# Fitting a nanobody to the PUA domain of glutamate 5-kinase

The nanobody studied here covers a patch of beta strands, bordered by loops and a helix, on the PUA domain of glutamate 5-kinase from Streptococcus suis. This surface mixes charged side chains, small hydrophobic groups and exposed backbone.

Target sequence: DAAVEVDAGAVDAMLHQGRSLLATGVKALEGDFEVGQVVEVYSQADHRLIGKGRVKLSSKDLQDQLANGRAEGVLIHRN

Starting nanobody: EVQLQESGGGLVQAGGSLRLSCAASGRTSSISTMGWFRQAPGKEREFVAEISWASGSTYYADSVKGRFTISRDNAKNTVYLQMNSLKPEDTAVYYCAARGVRTSDYDYWGQGTQVTVSS

Predicted complex (target, then binder):
Amino acid sequence: DAAVEVDAGAVDAMLHQGRSLLATGVKALEGDFEVGQVVEVYSQADHRLIGKGRVKLSSKDLQDQLANGRAEGVLIHRN
Amino acid sequence: EVQLQESGGGLVQAGGSLRLSCAASGRTSSISTMGWFRQAPGKEREFVAEISWASGSTYYADSVKGRFTISRDNAKNTVYLQMNSLKPEDTAVYYCAARGVRTSDYDYWGQGTQVTVSS
Repeated sequence: DAAVEVDAGAVDAMLHQGRSLLATGVKALEGDFEVGQVVEVYSQADHRLIGKGRVKLSSKDLQDQLANGRAEGVLIHRN
Repeated sequence: EVQLQESGGGLVQAGGSLRLSCAASGRTSSISTMGWFRQAPGKEREFVAEISWASGSTYYADSVKGRFTISRDNAKNTVYLQMNSLKPEDTAVYYCAARGVRTSDYDYWGQGTQVTVSS
């Protein structure tokens, strides 16, 4: 099963403000996924599941963006 | 299944440096974070450092901050531990370990590499 781990700002945006998950909020990922796949979202701080969503990037593209230091844009829309 | 193989251990004089490597193979997409632990004779295994695979974020035990640097090479599925200003207290078996995002527990472990720092 595929999952991403997100920082505290991303957790707050998603849980308390109803906002999309930005790619820049992702700190780690697990598993392989394709665009449109539903993945689980975990908090970096306590490793709790905070939600699920359809990704706009594949795992390979996300890893590449993060490795280059310039991940941008929405990874998971609110809706 | 993930396999981790450490290398680079050895004997070094106090004040010296050593670089450990850990190559990951197998189902490496299961890994979100890699780290180093160490265990000295008669002591419990202790955390040394970790690095997030995707983001490159690092964390260090207080006892090694400023002396050790963890880094990664995505193309080689390898993490490194650069150990500078070594002290006899750093003598231990160093283990590479890996985990996913769902837990802080490390599920995958290497077999260890001995580091011995002589005075």

All structures are predicted, and every outcome comes from comparing computed interfaces rather than from measurement. Residues are numbered sequentially along each chain, not by an antibody scheme. Mutations fall in the binder's three recognition loops, CDR1 to CDR3, and target residues are labelled as such. Each mutant is made from and compared with the current lead, initially the starting nanobody.

## 1. Ser32Tyr+Thr103Ser

Problem: Ser32 in CDR1 grazes target Ala28 and Leu29, while Thr103 in CDR3 brushes target His47. What does Ser32Tyr+Thr103Ser do?

Solution: The pair is predicted to weaken binding and is dropped. The mutant cannot be placed reliably. Tyrosine may be too bulky beside the target strand, although the two mutations cannot be separated here.

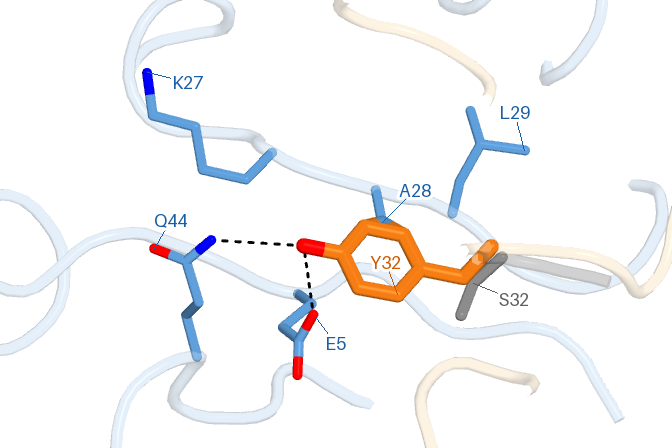
Ser32Tyr is shown with the old side chain gray, the new one orange, and target residues, including Ala28 and Leu29, blue. In every panel, a dashed line is a polar contact in that particular model; the discussion ignores those that don't recur across predictions.

## 2. Ser55His

Problem: Ser55 in CDR2 rests against target Lys27 and hydrogen-bonds to its backbone. How does Ser55His fare?

Solution: It is predicted to be harmless but offers no gain, so serine stays. Histidine loses the hydrogen bond and only skims target Val26, Lys27 and Leu66, perhaps an even trade.

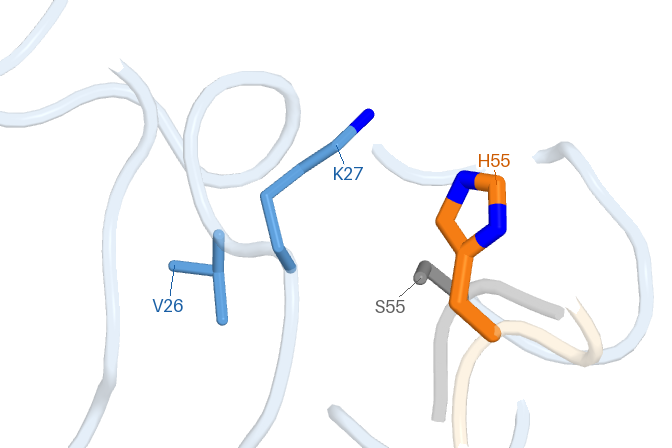
Ser55His beside target Val26 and Lys27.

## 3. Ser55Arg+Thr103Ser

Problem: Ser55Arg+Thr103Ser changes the same serine at target Lys27, along with the threonine near target His47. What follows?

Solution: The predicted effect is negative, and neither mutation is kept. No dependable binding geometry emerges. Arginine might repel the target lysine, but Thr103Ser, shared with mutant 1, is also a suspect.

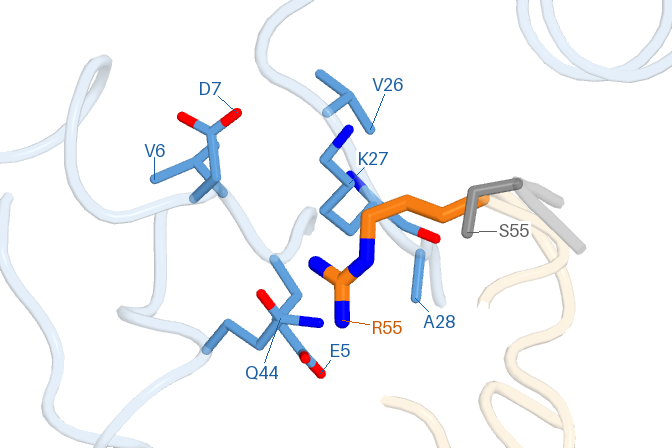
Ser55Arg, overlaid on the earlier design's pose, near target Val26, Lys27 and Ala28.

## 4. Ser52Thr+Ala54Phe

Problem: In CDR2, Ser52 lightly touches target Lys27, and Ala54 grazes target Ala28, Leu66 and Ala67. What comes of enlarging both with Ser52Thr+Ala54Phe?

Solution: Predicted binding is about the same, and the current lead stands. Thr52 remains a marginal contact, while Phe54 lies against target Leu29 and Gln63. The contacts do not explain why this extra packing earns nothing.

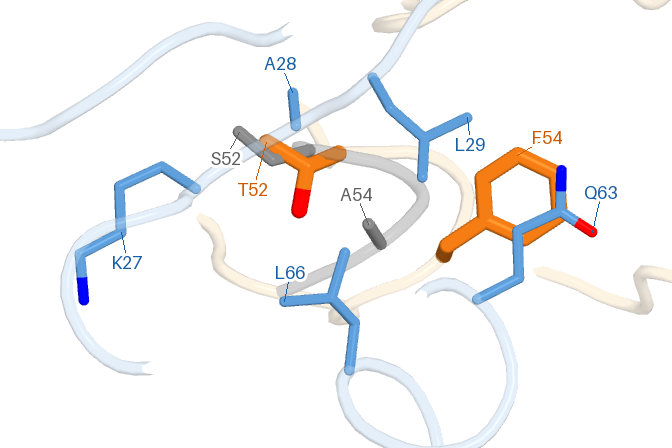
Ser52Thr+Ala54Phe with target Lys27, Leu29 and Gln63.

## 5. Ser32Val

Problem: Ser32Val puts a branched hydrophobic side chain where serine brushes target Ala28 and Leu29. How does the interface respond?

Solution: Valine is predicted to be harmful and is discarded. The binder's placement becomes uncertain. Since this mutation stands alone, it suggests that position 32 needs serine's small size, its hydroxyl, or both.

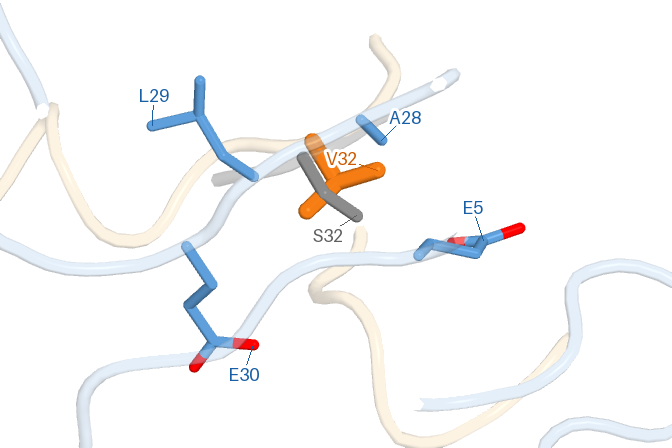
Ser32Val near target Ala28, Leu29 and Glu30.

## 6. Thr33Tyr+Ser104Arg

Problem: Thr33 in CDR1 has no consistent target contact, and Ser104 in CDR3 leans on target His47. What is the effect of Thr33Tyr+Ser104Arg?

Solution: This mutant is predicted to strengthen binding greatly and becomes the current lead. Tyr33 packs against target Glu5 and Ala28 and hydrogen-bonds to target Glu5 and Gln44. Arg104 adds a hydrogen bond to the contact with target His47. Elsewhere, binder Ser32 gains a hydrogen bond to the backbone of target Leu29, while binder Val101 leaves target Ala3. Tyrosine plausibly spans a gap that threonine could not, though either mutation may contribute.

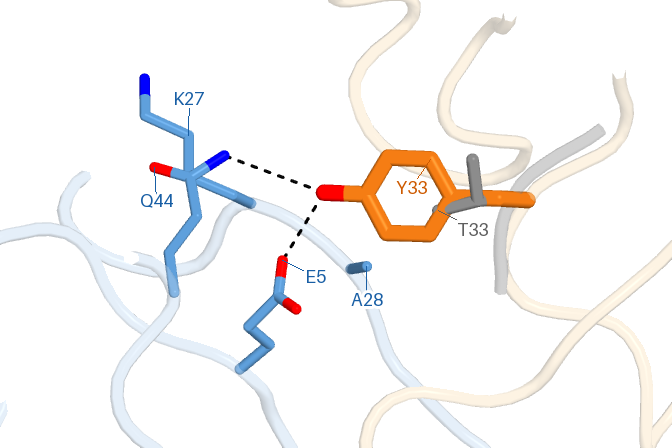
Thr33Tyr among target Glu5, Ala28 and Gln44.

## 7. Ser55His

Problem: In the current lead, Ser55 still contacts target Lys27 and hydrogen-bonds to its backbone. What does Ser55His do here?

Solution: The predicted effect is now positive, and His55 is carried forward. Its ring lies against target Lys27 without the backbone bond, and binder Arg104 loses its hydrogen bond to target His47. These contacts hardly explain the gain, but the contrast with mutant 2 suggests that a mutation's value depends on the surrounding interface.

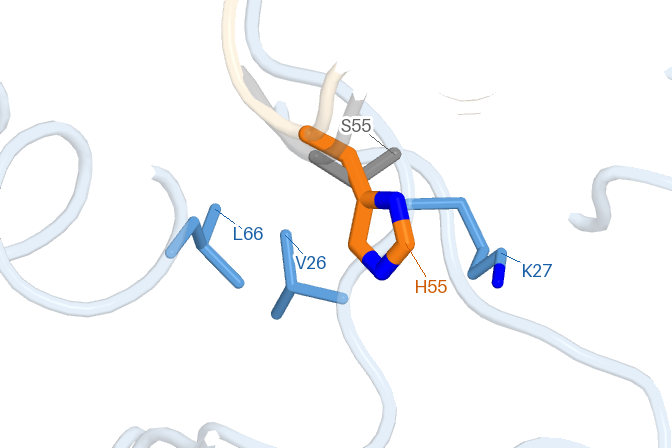
Ser55His with target Val26, Lys27 and Leu66.

## 8. Ser32His+Ser52Lys

Problem: Ser32 and Ser52 now hydrogen-bond to the backbone of target Leu29 and Lys27, respectively. What happens with Ser32His+Ser52Lys?

Solution: Binding is predicted to weaken sharply, so both serines stay. No trustworthy pose is found. Longer side chains probably cannot reproduce these close backbone bonds, and lysine may also repel target Lys27.

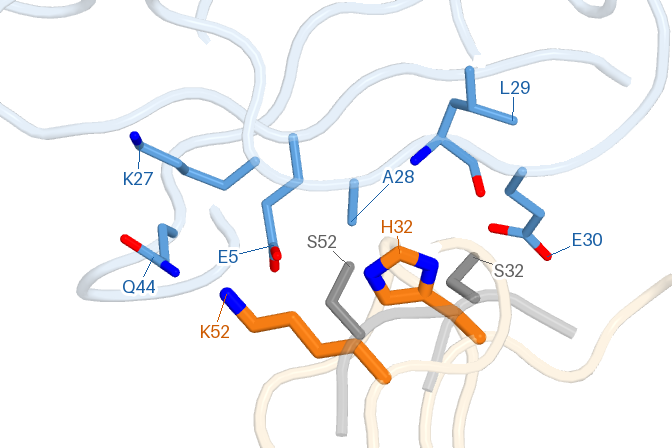
Ser32His+Ser52Lys along target Lys27, Ala28 and Leu29.

## 9. Ser30Glu+Arg102Ser

Problem: Ser30 in CDR1 grazes target Glu30. Arg102 in CDR3 forms salt bridges with target Glu30 and Glu40, hydrogen-bonds to the backbone of target Asp1, and both packs against and hydrogen-bonds to target Tyr42. How does Ser30Glu+Arg102Ser fare?

Solution: It is predicted to be very harmful and is set aside. Its contacts cannot be assigned with confidence. Removing a positive charge while adding a negative one probably suits this acidic patch poorly.

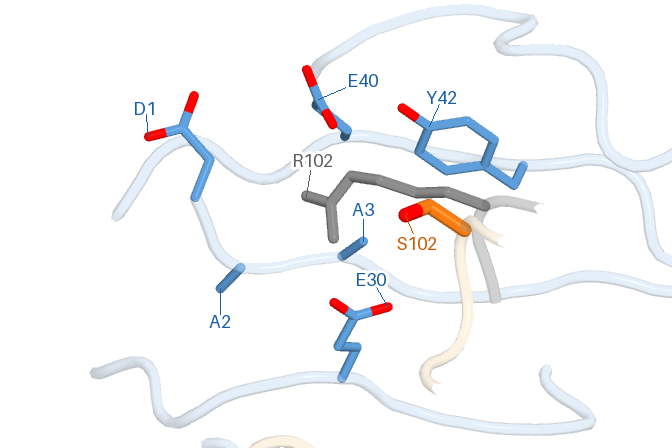
Arg102Ser, overlaid on the earlier design's pose, near target Glu30, Glu40 and Tyr42.

## 10. Ser32Tyr+His55Ser

Problem: Ser32 bonds to the backbone of target Leu29, and His55 rests on target Lys27. What does Ser32Tyr+His55Ser bring?

Solution: The predicted effect is strongly negative, leaving the current lead in place. The pose is unreliable, as with every replacement of Ser32 so far. Crowding there likely compounds the loss of His55.

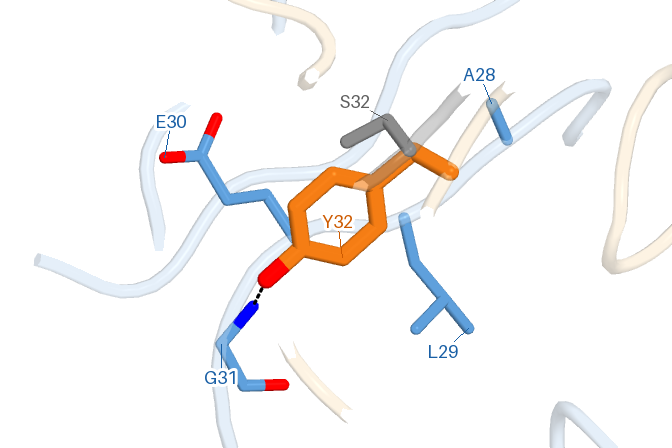
Ser32Tyr beside target Ala28, Leu29 and Glu30.

## 11. Ser29His+His55Trp

Problem: Ser29 in CDR1 sits against target Gly31, their backbones hydrogen-bonded, while His55 contacts target Lys27. What results from Ser29His+His55Trp?

Solution: The pair is predicted to weaken binding greatly and is rejected. His29 keeps serine's contacts and adds target Asp32. Trp55 shifts to target Leu66, and binder Ser52 loses its bond to target Lys27. The larger ring may unseat CDR2, though His29 could share responsibility.

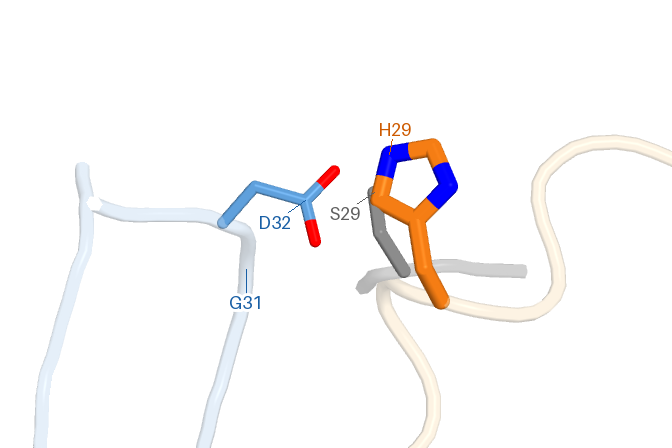
Ser29His next to target Gly31 and Asp32.

## 12. Ser29Ala+Ser30Pro

Problem: Ser29 pairs with the backbone of target Gly31, and Ser30 skims target Glu30. How does Ser29Ala+Ser30Pro compare?

Solution: A harmful effect is predicted, and the serines remain. Neither new residue holds a steady contact. Alanine could in principle make the same backbone bond, so proline's rigidity may be reshaping the loop.

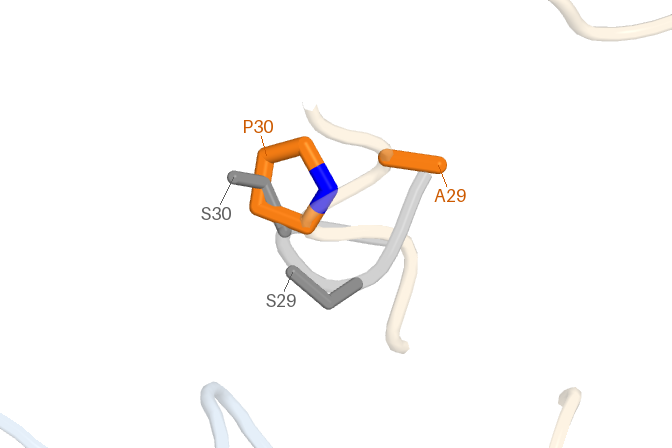
Ser29Ala+Ser30Pro, with the old binder overlaid on the new pose and no target residue close enough to draw.

## 13. Ser29Gly+Arg102Ala

Problem: Ser29Gly+Arg102Ala trims both the serine on target Gly31 and the arginine bridging target Glu30 and Glu40. What is the result?

Solution: Predicted binding is much weaker, so the mutant is dropped. Gly29 retains the backbone bond but not the packing, and Ala102 keeps only its packing against target Tyr42. Leaving the glutamates without a positive partner is a likely cost.

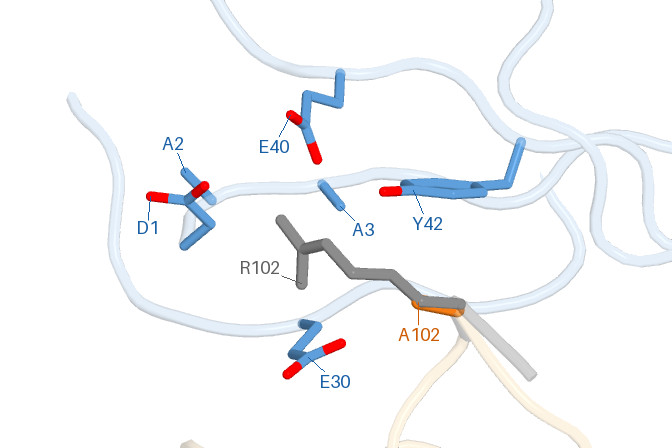
Arg102Ala facing target Glu30, Glu40 and Tyr42.

## 14. Ser57Pro

Problem: Ser57 in CDR2 makes no lasting contact with the target. What does Ser57Pro do?

Solution: It is predicted to weaken binding and is not kept. Pro57 makes no steady contact either, although binder Ala54 gains packing against target Leu66. The contacts leave the loss unexplained, but proline may strain the loop backbone.

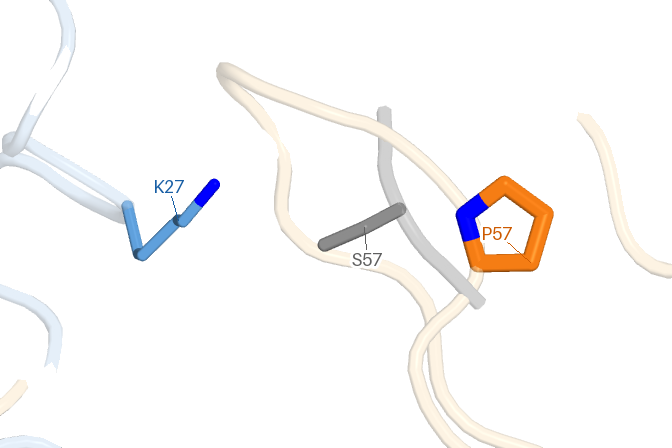
Ser57Pro with target Lys27.

## 15. Ser30Arg+Arg102Gly

Problem: Ser30 only brushes target Glu30, whereas Arg102 engages target Asp1, Glu30, Glu40 and Tyr42. What follows from Ser30Arg+Arg102Gly?

Solution: The pair is predicted to be helpful, and this mutant becomes the current lead. Arg30 takes over the salt bridge to target Glu30, and the Gly102 backbone hydrogen-bonds to target Glu5. Binder Ala54 and Val101 gain packing against target Leu29, though Val101 loses its backbone bond to target His47. Comparison with mutants 9 and 13 suggests that Arg102 can go if another loop supplies the positive charge.

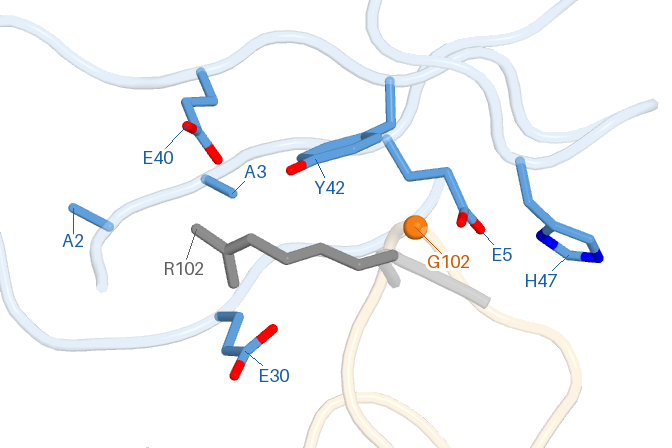
Arg102Gly among target Glu5, Glu30, Glu40 and Tyr42.

## 16. Arg27Asn+Thr103Lys

Problem: Arg27 in CDR1 has no stable target partner, and Thr103 grazes target His47. How does Arg27Asn+Thr103Lys fare?

Solution: The predicted effect is neutral, and the current lead is retained. Asn27 also lacks a partner. Lys103 hydrogen-bonds to target His47 through its own backbone, so both side chains probably matter little.

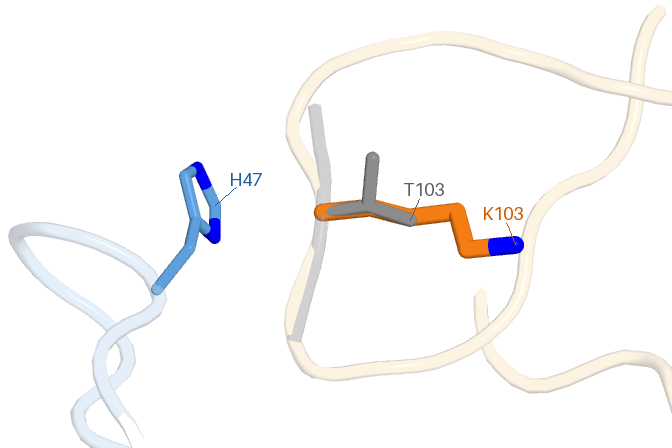
Thr103Lys beside target His47.

## 17. His55Trp+Gly102Ile

Problem: His55 now hydrogen-bonds to target Lys27 as well as resting on it, and the Gly102 backbone bonds to target Glu5. What does His55Trp+Gly102Ile do?

Solution: It is predicted to weaken binding and is discarded. Trp55 bonds to the backbone of target Val26 and covers target Lys27, Leu66, Gly69 and Ala71. Ile102 packs against target Asp1, Ala3, Glu30 and Tyr42, with backbone bonds to target Glu30 and His47. However, binder Ser52 loses its bond to target Lys27, and binder Ala54 and Val101 leave target Leu29 and Ala28, respectively. The added bulk may win new contacts at the expense of the central strand.

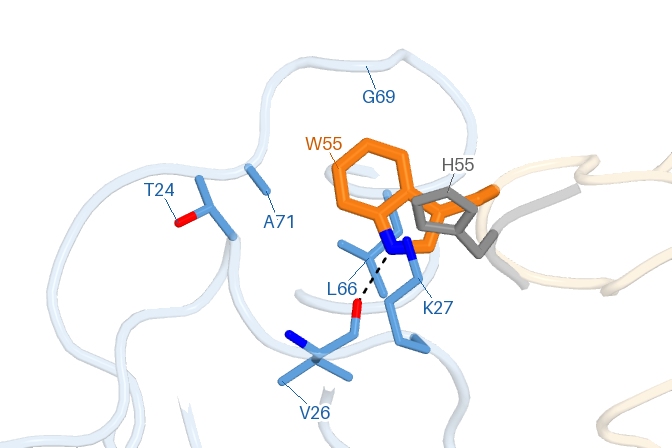
His55Trp among target Val26, Lys27, Leu66, Gly69 and Ala71.

## 18. Ser29Arg+Val101Tyr

Problem: Ser29 now hydrogen-bonds to target Gly31 and Asp32. Val101 in CDR3 sits among target Ala3, Glu5, Ala28, Leu29, Glu30 and Tyr42, its backbone bonded to target Glu30. What happens with Ser29Arg+Val101Tyr?

Solution: A strongly negative effect is predicted, and neither mutation is adopted. No convincing pose emerges. Tyrosine probably overfills valine's niche, although Arg29 may contribute.

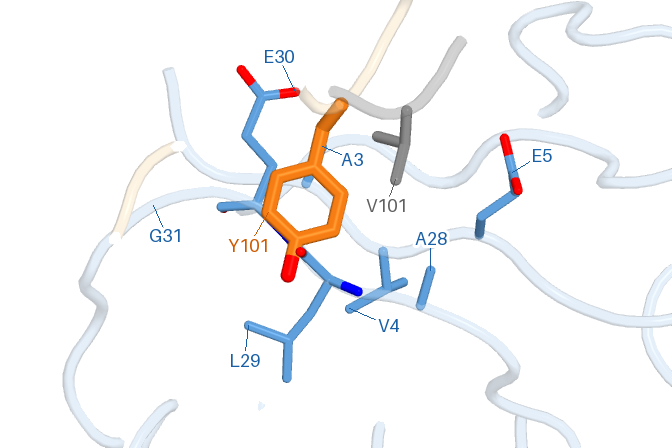
Val101Tyr, overlaid on the earlier design's pose, among target Ala3, Glu5, Ala28 and Glu30.

## 19. Val101His

Problem: Val101His alone changes the valine enclosed by target Ala3, Ala28 and their neighbours. What is its effect?

Solution: Histidine is predicted to be very harmful, so valine stays. The binder again lacks a reliable placement, suggesting that this niche suits a compact hydrophobic group better than a polar ring.

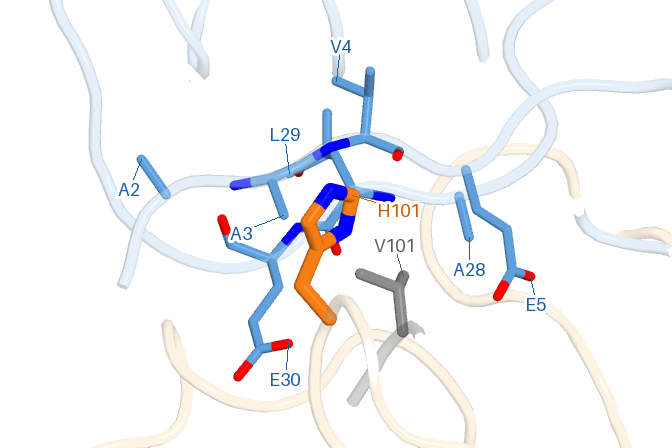
Val101His, overlaid on the earlier design's pose, among target Ala3, Glu5, Ala28 and Leu29.

## The best design

Mutant 15 is the best overall, with far stronger predicted binding than the starting nanobody and a confidently modelled interface. It carries Ser30Arg+Thr33Tyr+Ser55His+Arg102Gly+Ser104Arg.

Final sequence: EVQLQESGGGLVQAGGSLRLSCAASGRTSRISYMGWFRQAPGKEREFVAEISWAHGSTYYADSVKGRFTISRDNAKNTVYLQMNSLKPEDTAVYYCAARGVGTRDYDYWGQGTQVTVSS

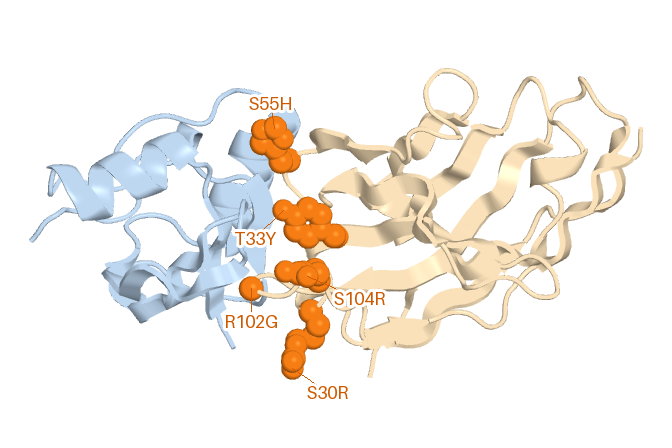
The whole final complex, with the target pale blue, the binder pale orange, and side chains that differ from the start as orange spheres.

## What this target wants

The predictions favor a close fit along the target backbone from Lys27 to Gly31, hydrogen-bonded by the binder's small Ser29, Ser32 and Ser52, with compact, hydrophobic Val101 seated against the strands. They also favor a positive partner for target Glu30, supplied best by binder Arg30 combined with Gly102.

Around this core, they favor binder Tyr33 reaching target Glu5 and Gln44 together with binder Arg104 on target His47, a pair never tested separately. With those present, the modest ring of binder His55 suits target Lys27.

The predictions argue against enlarging binder Ser32 or Val101, leaving the acidic patch without an arginine, and placing proline at binder position 57. Proline at 30 and tryptophan at 55 also look unfavorable, though both were tried only alongside other mutations. Extra contacts appear to be a poor bargain when they loosen the hold on the central strand.